The target was an AlpA family phage regulatory protein from Janthinobacterium sp. FT14W.

Target sequence: MENKRMFKQKRHISTQTDYQSDELIFPQNETKKTTMPKHFQELIDAARENPNRGVLRAHPAAKKAGYAISTLWRDVKAGVFVKPIQISVRSVAWIEIEIDAILAAKTLMSRTNQKIDMKQFVELLSAPITHSDID

Starting nanobody, numbered sequentially along the chain: QVQLQESGGGSVQAGGSLRLSCVASGSISDNYFMDWYRQAPGKQRELVAGILNLDIISYGDFVKGRFTISRDNAKNTVYLQMDSLKPEDTAVYYCAARDSDDDDIDNDYWGHGTQVTVSS

In silico complex, binder last:
Amino acid sequence: MENKRMFKQKRHISTQTDYQSDELIFPQNETKKTTMPKHFQELIDAARENPNRGVLRAHPAAKKAGYAISTLWRDVKAGVFVKPIQISVRSVAWIEIEIDAILAAKTLMSRTNQKIDMKQFVELLSAPITHSDID
Amino acid sequence: QVQLQESGGGSVQAGGSLRLSCVASGSISDNYFMDWYRQAPGKQRELVAGILNLDIISYGDFVKGRFTISRDNAKNTVYLQMDSLKPEDTAVYYCAARDSDDDDIDNDYWGHGTQVTVSS
């Protein structure tokens, strides 16, 4: 376990299951920006603020993502791809800008050798819009 | 290639409950909705509920929270829990499976139906 690394370090409590990131030691009131690096959070924010809300049905959505249709639905079920929205009683579709944000995140991970929690990325990207958020 | 078999229908008094089941034979891909429809004599078939997974569910407007659809992928089965039943819910209830990207009802797979009768 902790071993470590340093000369021991100033931290002795190794398992604070309650908290929290090391980069900040505050009285916590935390929203969760500590779970997403800045550049990835910027992708989320840009997608959520974008007024273009065009949608794609399942086949075009899968094609845009470079997925087989079965992969699209598997990843939706696993929480690593955004869920579609309901556009009618019988139909669902994906918001295209959300697909673009996922592809941008994957591009960024690949080109910088960074890894992020894609379930968290998707969860933040598609988080509910509450009444207080829009007014 | 997909066969659907409903069960759980029957007679019940108004205010009662029934649970319908639909078992699919063969694999149903994750991109398929499993739906319940109903048809009363002399009326057109109408959507009761559809489910793709736990978070993508739709209901017909008349349901108003009285029915709940659910799915057990391990058993290849979809359920319709019907509570607060009314005489106007009397109908044959059909299970259907459809590609979520195909809105043409004529391409759906259909079960044989199960009768639900609600008496006053």
């Amino acid at each position: 376990m902790e071993n470590k690394r340093m000369f021991k370090q100033k931290r002795h409590i190794s398992t604070q299951t309650d908290y929290q990131s090391d980069e900040l030691i505050f009285p916590q009131n935390e929203t969760k920006k500590t779970t997403m690096p800045k550049h990835f959070q910027e992708l989320i924010d840009a997608a959520r603020e974008n007024p273009n809300r065009g949608v794609l049905r399942a086949h075009p959505a899968a094609k845009k993502a470079g997925y087989a249709i079965s992969t699209l639905w598997r990843d939706v079920k696993a929480g690593v791809f955004v869920k579609p929205i309901q556009i009618s009683v019988r139909s669902v579709a994906w918001i295209e800008i959300e697909i673009d944000a996922i592809l941008a995140a994957k591009t960024l991970m690949s080109r910088t050798n960074q890894k992020i929690d894609m379930k968290q990325f998707v969860e933040l990207l598609s988080a509910p819009i509450t009444h207080s958020d829009i007014d | 290639q997909v066969q659907l078999q409903e069960s759980g229908g029957g007679s019940v008094q108004a205010g009662g409950s029934l649970r319908l089941s639909c078992v699919a034979s063969g694999s149903i891909s994750d991109n398929y909705f499993m739906d319940w429809y109903r048809q009363a004599p002399g009326k057109q078939r109408e959507l009761v509920a559809g489910i793709l997974n736990l978070d993508i569910i739709s209901y017909g407007d008349f349901v108003k929270g009285r029915f709940t659809i659910s799915r057990d992928n391990a058993k290849n089965t979809v359920y319709l829990q019907m509570d607060s039943l009314k005489p106007e819910d009397t109908a044959v209830y059909y299970c259907a499976a459809r590609d979520s990207d195909d809105d043409d009802i004529d391409n759906d797979y259909w079960g044989h139906g199960t009768q639900v009768t609600v008496s006053s």

All the structures and outcomes here came from computational prediction, not measurement, and real binding may differ.

## Trial 1: D55E

Introduced into the starting nanobody, D55E produced no net change in predicted binding. In CDR2, D55 had formed a salt bridge with the target's K83, whereas the longer glutamate only grazed that lysine. The bridge seemed dispensable, though a new hydrogen bond from the binder's R98 to the backbone of target V89 may have compensated. The starting sequence remained the working design.

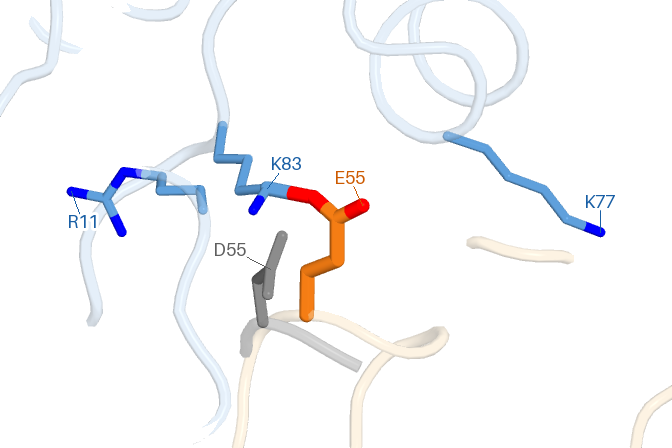
D55E near target K77 and K83, overlaid on the new pose, with the old side chain gray, the new one orange and target residues blue. In every panel, a dashed line is a polar contact in that particular model; a bond that most other predictions lack is treated as absent in the text.

## Trial 2: D101R

Predicted affinity for the D101R variant went down sharply, and the swap was dropped. D101, in CDR3, had paired with the target's R57 and rested against A58 and H59. With arginine there, the model could no longer place the nanobody reliably. A likely reason was that a long, positive side chain now faced another arginine.

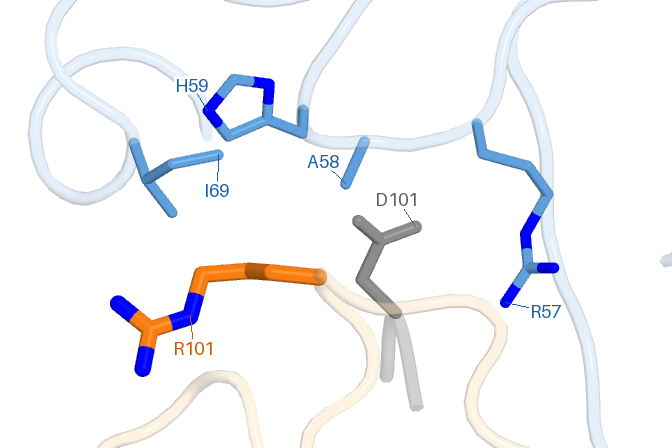
D101R beside target R57, A58, H59 and I69.

## Trial 3: F33V, I56T, D101K

F33V, I56T and D101K together were predicted to be strongly unfavorable. The binder's F33, in CDR1, had leaned on target V92, and its I56, in CDR2, on target P84. Both became smaller, while D101K again put a positive charge by the target's R57. No trustworthy complex emerged. The lysine was a natural suspect, but any of the three could have contributed, and none was kept.

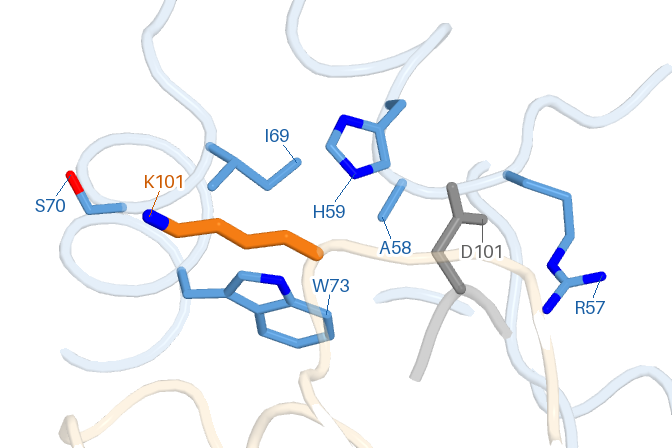
D101K near target R57, A58 and H59, with the variant laid onto the earlier pose.

## Trial 4: S58N

The S58N variant's affinity was estimated to be higher than that of the working design. This CDR2 serine had hardly reached the target's Q86 and V89. Asparagine hydrogen-bonded to both Q86 and the backbone of V89, so its longer reach and amide group probably suited this edge of the site. Nearby contacts shifted too, with the binder's N31 gaining a hydrogen bond to target W73. S58N joined the working design.

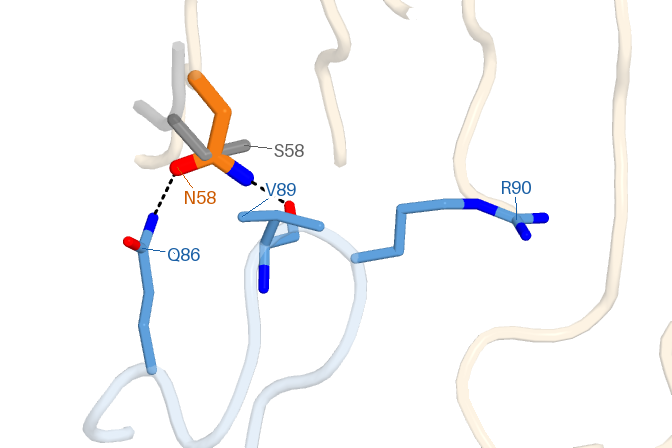
S58N with target Q86, V89 and R90.

## Trial 5: L52T, N53P, L54A

Added to the working design, L52T, N53P and L54A produced a large gain in predicted binding. Within CDR2, T52 and P53 stayed against the target's W73, as their predecessors had, though position 52 let go of target V92. Leucine 54 had merely brushed the target's K77, but alanine nestled against W73, V76 and K77. The binder's F33 also reached W73.

Smaller side chains and a rigid proline may have let the loop sit closer to that helix. The credit belonged to the set, and all three were adopted.

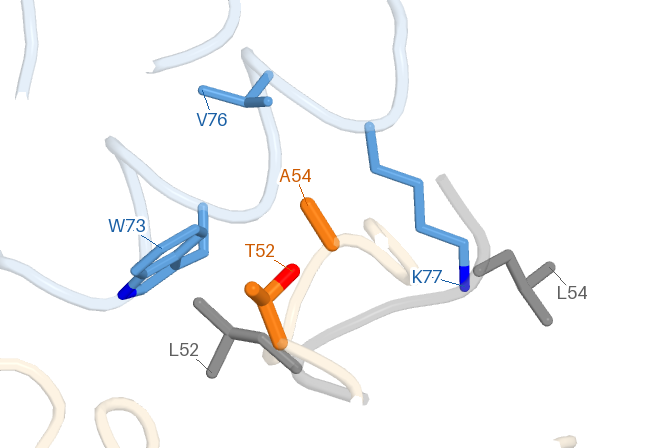
L52T and L54A against target W73, V76 and K77, with the old binder laid onto the new pose.

## Trial 6: F33E

Predicted affinity for the F33E variant stayed about the same. The phenylalanine had lain against the target's W73 and V92, while glutamate made only glancing contact with R90 and V92. We might have expected a cost for losing that hydrophobic packing, and the contacts did not explain its absence. F33 stayed.

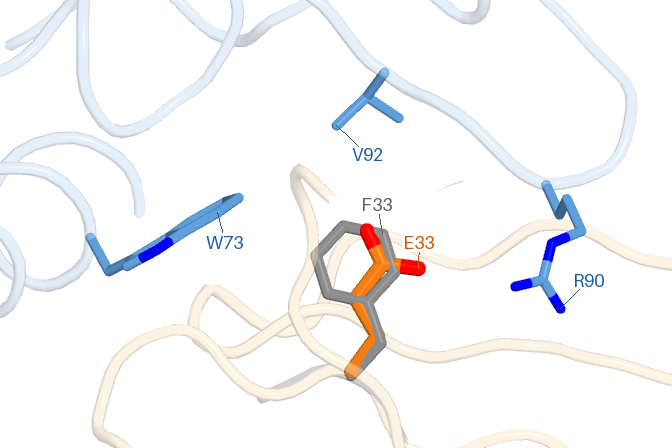
F33E among target W73, R90 and V92.

## Trial 7: F33H, N58K, D99Y

The combination of F33H, N58K and D99Y was unfavorable in the prediction and was set aside. Histidine kept contact with the target's W73 but lost V92. Lysine still lay along target Q86 and V89, without asparagine's hydrogen bond to the V89 backbone. In CDR3, tyrosine gave up D99's hydrogen bond to target H59. Since position 33 had just tolerated a drastic swap, the lost hydrogen bonds seemed the likelier cause.

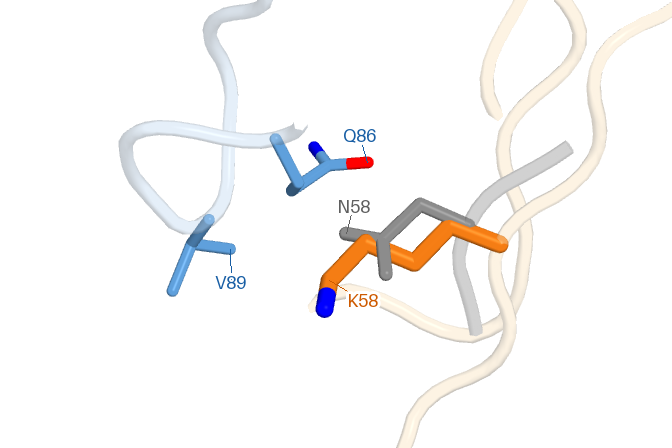
N58K alongside target Q86 and V89.

## Trial 8: N31Q, D103S

With N31Q and D103S, affinity was estimated to be close to that of the working design, which stood unchanged. In CDR1, glutamine still touched the target's I69 but lost N31's hydrogen bonds to H59 and W73. In CDR3, serine gave up D103's salt bridge to target R57 and hydrogen bond to S91. Meanwhile the binder's D101 regained a bridge to R57 that had lapsed along the way, so neighboring acids could perhaps cover for each other.

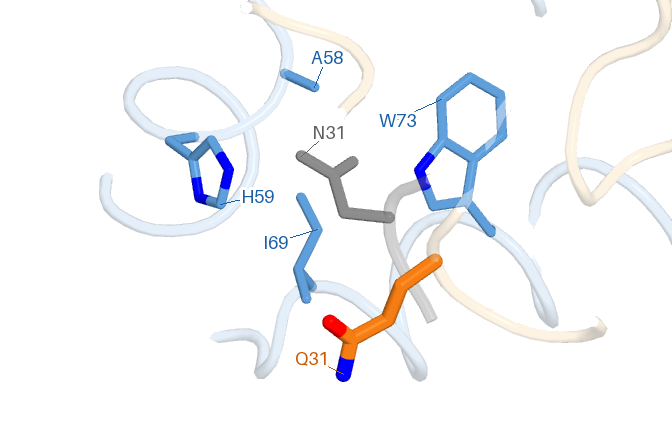
N31Q near target A58, H59, I69 and W73.

## Trial 9: A54W, D99T, D104Y

Introducing A54W, D99T and D104Y produced a large loss in predicted binding, leaving no dependable binding arrangement. A54 had fitted closely against the target's W73, V76 and K77, where tryptophan was plausibly too bulky. But the binder also lost D99, which had hydrogen-bonded to target H59, and D104, at the fringe of target R90. The causes could not be separated, and all three swaps were discarded.

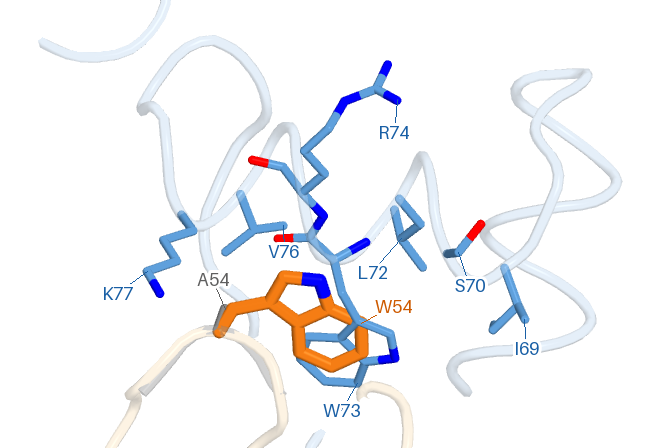
A54W by target W73, V76 and K77, with the variant laid onto the earlier pose.

## Trial 10: D101F, D104K, I105M

Predicted affinity held about level with D101F, D104K and I105M, all in CDR3, and they were not retained. Phenylalanine traded D101's hydrogen bonds to the backbone of target A58 and H59 for packing against H59 and I69. K104 found no lasting partner. Methionine kept I105's contact with the target's R90 and added a hydrogen bond through its backbone. So position 101 could do without an acid in this company, perhaps because new contacts offset the old.

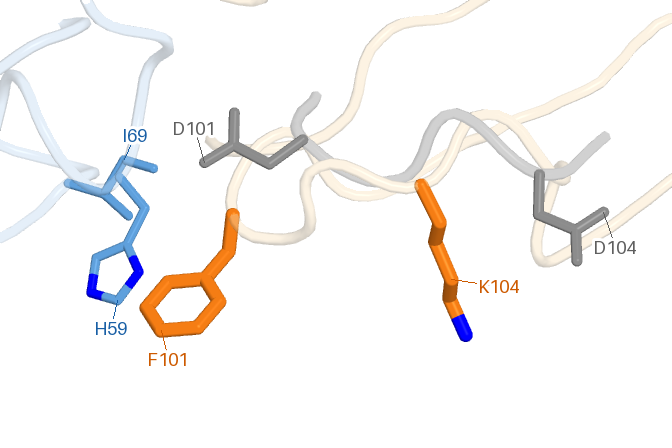
D101F and D104K, with target H59 and I69 drawn and the old binder laid onto the new pose.

## Trial 11: D30T, P53I, I105E

D30T, P53I and I105E were computed to be highly unfavorable as a group and were rejected. These positions had touched the target's S70, W73 and R90, respectively, and afterward the model could not settle on a complex. Removing proline may have loosened CDR2, or glutamate may have been unwelcome in an already acidic CDR3. There were no reliable new contacts to decide it.

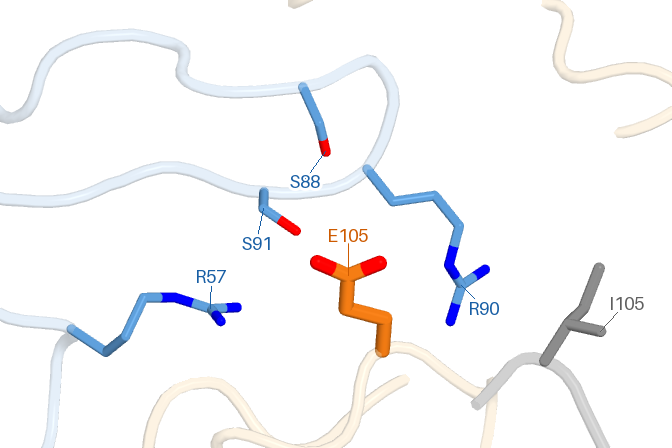
I105E near target R57, R90 and S91, with the variant laid onto the earlier pose.

## Trial 12: I56L, D103N

The variant with I56L and D103N had an estimated affinity similar to the working design's. Leucine lay against the target's K83 and P84, just as isoleucine had. Asparagine replaced D103's salt bridge to target R57 with a hydrogen bond and kept the bond to S91. A neutral polar group apparently sufficed there, but neither swap was taken up.

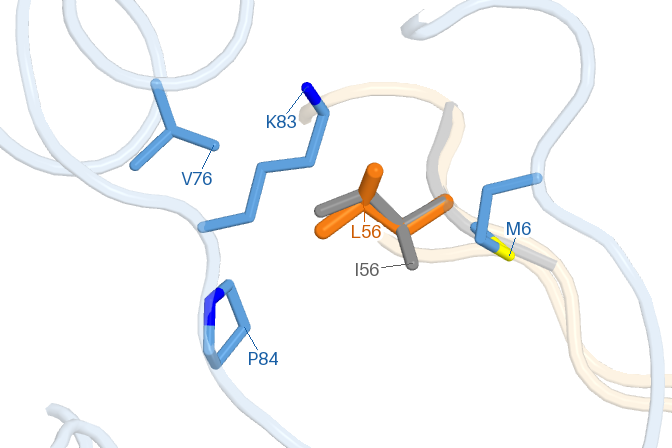
I56L beside target K83 and P84, with the old binder laid onto the new pose.

## Trial 13: F33S, N58R

Together, F33S and N58R produced no net change in modelled binding, so the working design stood. Serine lost the contacts with target W73 and V92, again suggesting that the ring at 33 was dispensable. Arginine lay along target Q86 and V89 and, unlike the earlier lysine, preserved the hydrogen bond to the V89 backbone. That bond may have mattered more than the charge at 58.

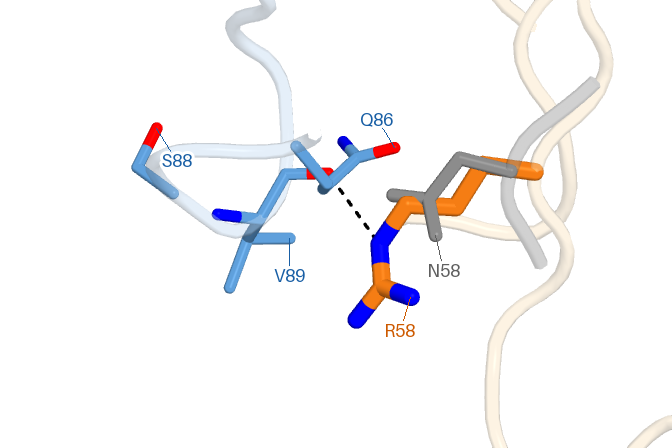
N58R with target Q86, S88 and V89.

## Trial 14: N31D, D103E

Predicted affinity went up with N31D and D103E. D31 gave up asparagine's hydrogen bonds to the target's H59 and W73 and sat against I69 and S70. E103 kept the salt bridge to target R57 but lost the hydrogen bond to S91. Elsewhere, the binder's D101 now bridged to R57 as well, and its D99 packed against target H59. A better seating of these acids may have explained the gain, though neither swap was tested alone. Both entered the working design.

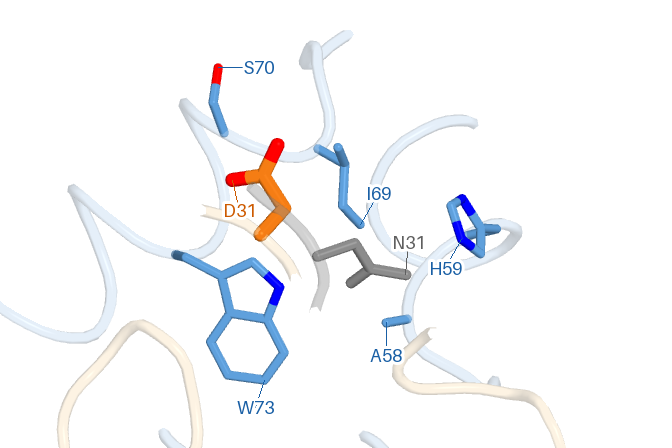
N31D near target H59, I69, S70 and W73.

## Trial 15: A54V, I105K

A54V with I105K was predicted to be very unfavorable, and the pair was dropped. Valine still met the target's W73 and V76 but lost K77. Where I105 had only skimmed target R90, lysine made a backbone hydrogen bond to it, yet also brought a positive charge close. The binder's D99 came away from target H59. Either crowding at 54 or repulsion at 105 could have disturbed the fit.

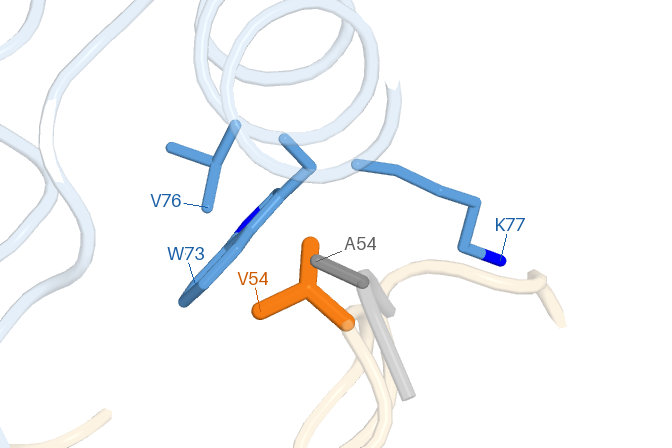
A54V against target W73, V76 and K77.

## Trial 16: A54G, N58S, D108S

For A54G, N58S and D108S, affinity was estimated to be far lower than the working design's. Without alanine's methyl group, glycine scarcely touched the target's W73 and K77. S58 kept the hydrogen bond to the backbone of target V89 but lost Q86. At the end of CDR3, S108 gave up the salt bridge to target R90, although the binder's D35 formed one instead. Several losses probably added up, and none of these swaps was kept.

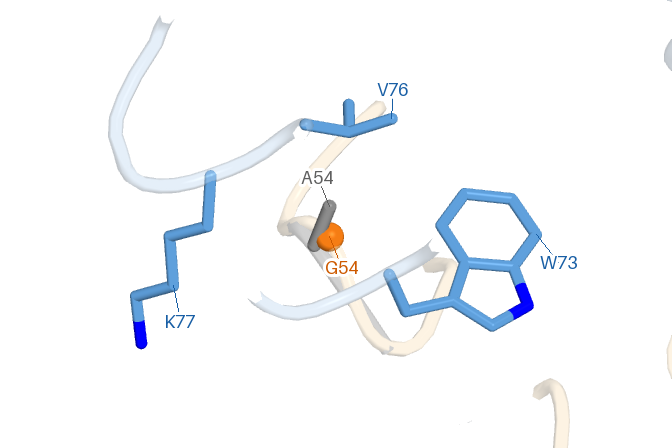
A54G facing target W73, V76 and K77.

## Trial 17: D101E

Introduced into the working design, D101E produced a loss in predicted binding. Glutamate kept the hydrogen bonds to the backbone of target A58 and H59, but lost the salt bridge to R57 and the packing against A58. The binder's D99 also lost its hold on target H59. The charge was unchanged, so the extra length presumably upset the local geometry. D101 stayed.

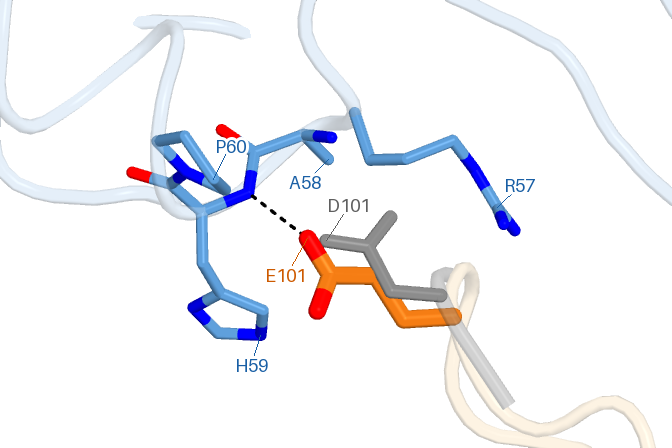
D101E beside target R57, A58, H59 and P60.

## Trial 18: T52S

Predicted affinity for the T52S variant was essentially unchanged. Serine touched the target's W73 as threonine had, suggesting that the methyl group added little. The working design kept T52.

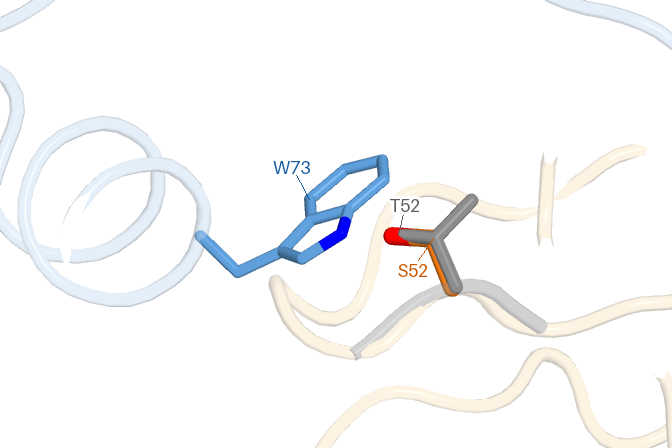
T52S next to target W73.

## What the predictions favored

The best design overall carried N31D, L52T, N53P, L54A, S58N and D103E. It had a confidently modelled interface and was predicted to bind far better than the starting nanobody.

Final sequence: QVQLQESGGGSVQAGGSLRLSCVASGSISDDYFMDWYRQAPGKQRELVAGITPADIINYGDFVKGRFTISRDNAKNTVYLQMDSLKPEDTAVYYCAARDSDDEDIDNDYWGHGTQVTVSS

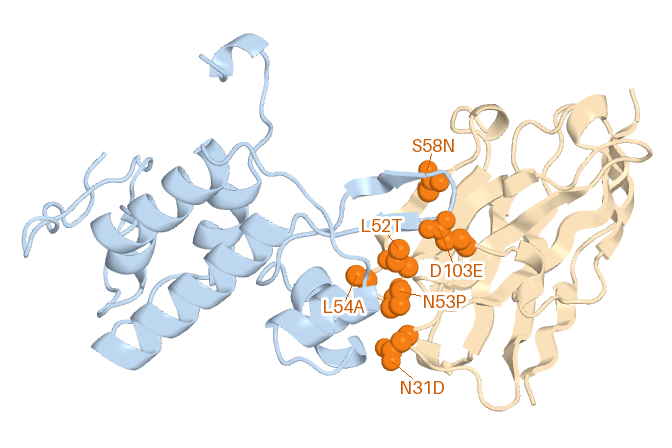
The final complex, with the target pale blue, the binder pale orange and side chains that differ from the start as orange spheres.

Against the target's W73, V76 and K77, the predictions favored a compact CDR2, with threonine or serine at 52, proline at 53 and alanine at 54. Variants with a larger or smaller residue at 54 fared much worse, though always alongside other swaps. Isoleucine or leucine at 56 covered target K83 and P84, and asparagine at 58 reached both target Q86 and the V89 backbone.

Around the target's R57, H59 and R90, they favored an acidic CDR3: D99 at H59, D101 and E103 at R57, and D108 at R90, which the framework's Y37 also hydrogen-bonded. D31, beside target I69 and S70, earned its place jointly with E103. Binder positions 33, 55 and 103 tolerated some substitution.

The predictions argued against a positive charge at 101, and even against lengthening that aspartate to glutamate. More tentatively, they discouraged replacing D99 or putting either charge at 105. What they favored overall was a close-fitting CDR2 on the target's tryptophan-bearing helix, with well-placed acids at its arginines.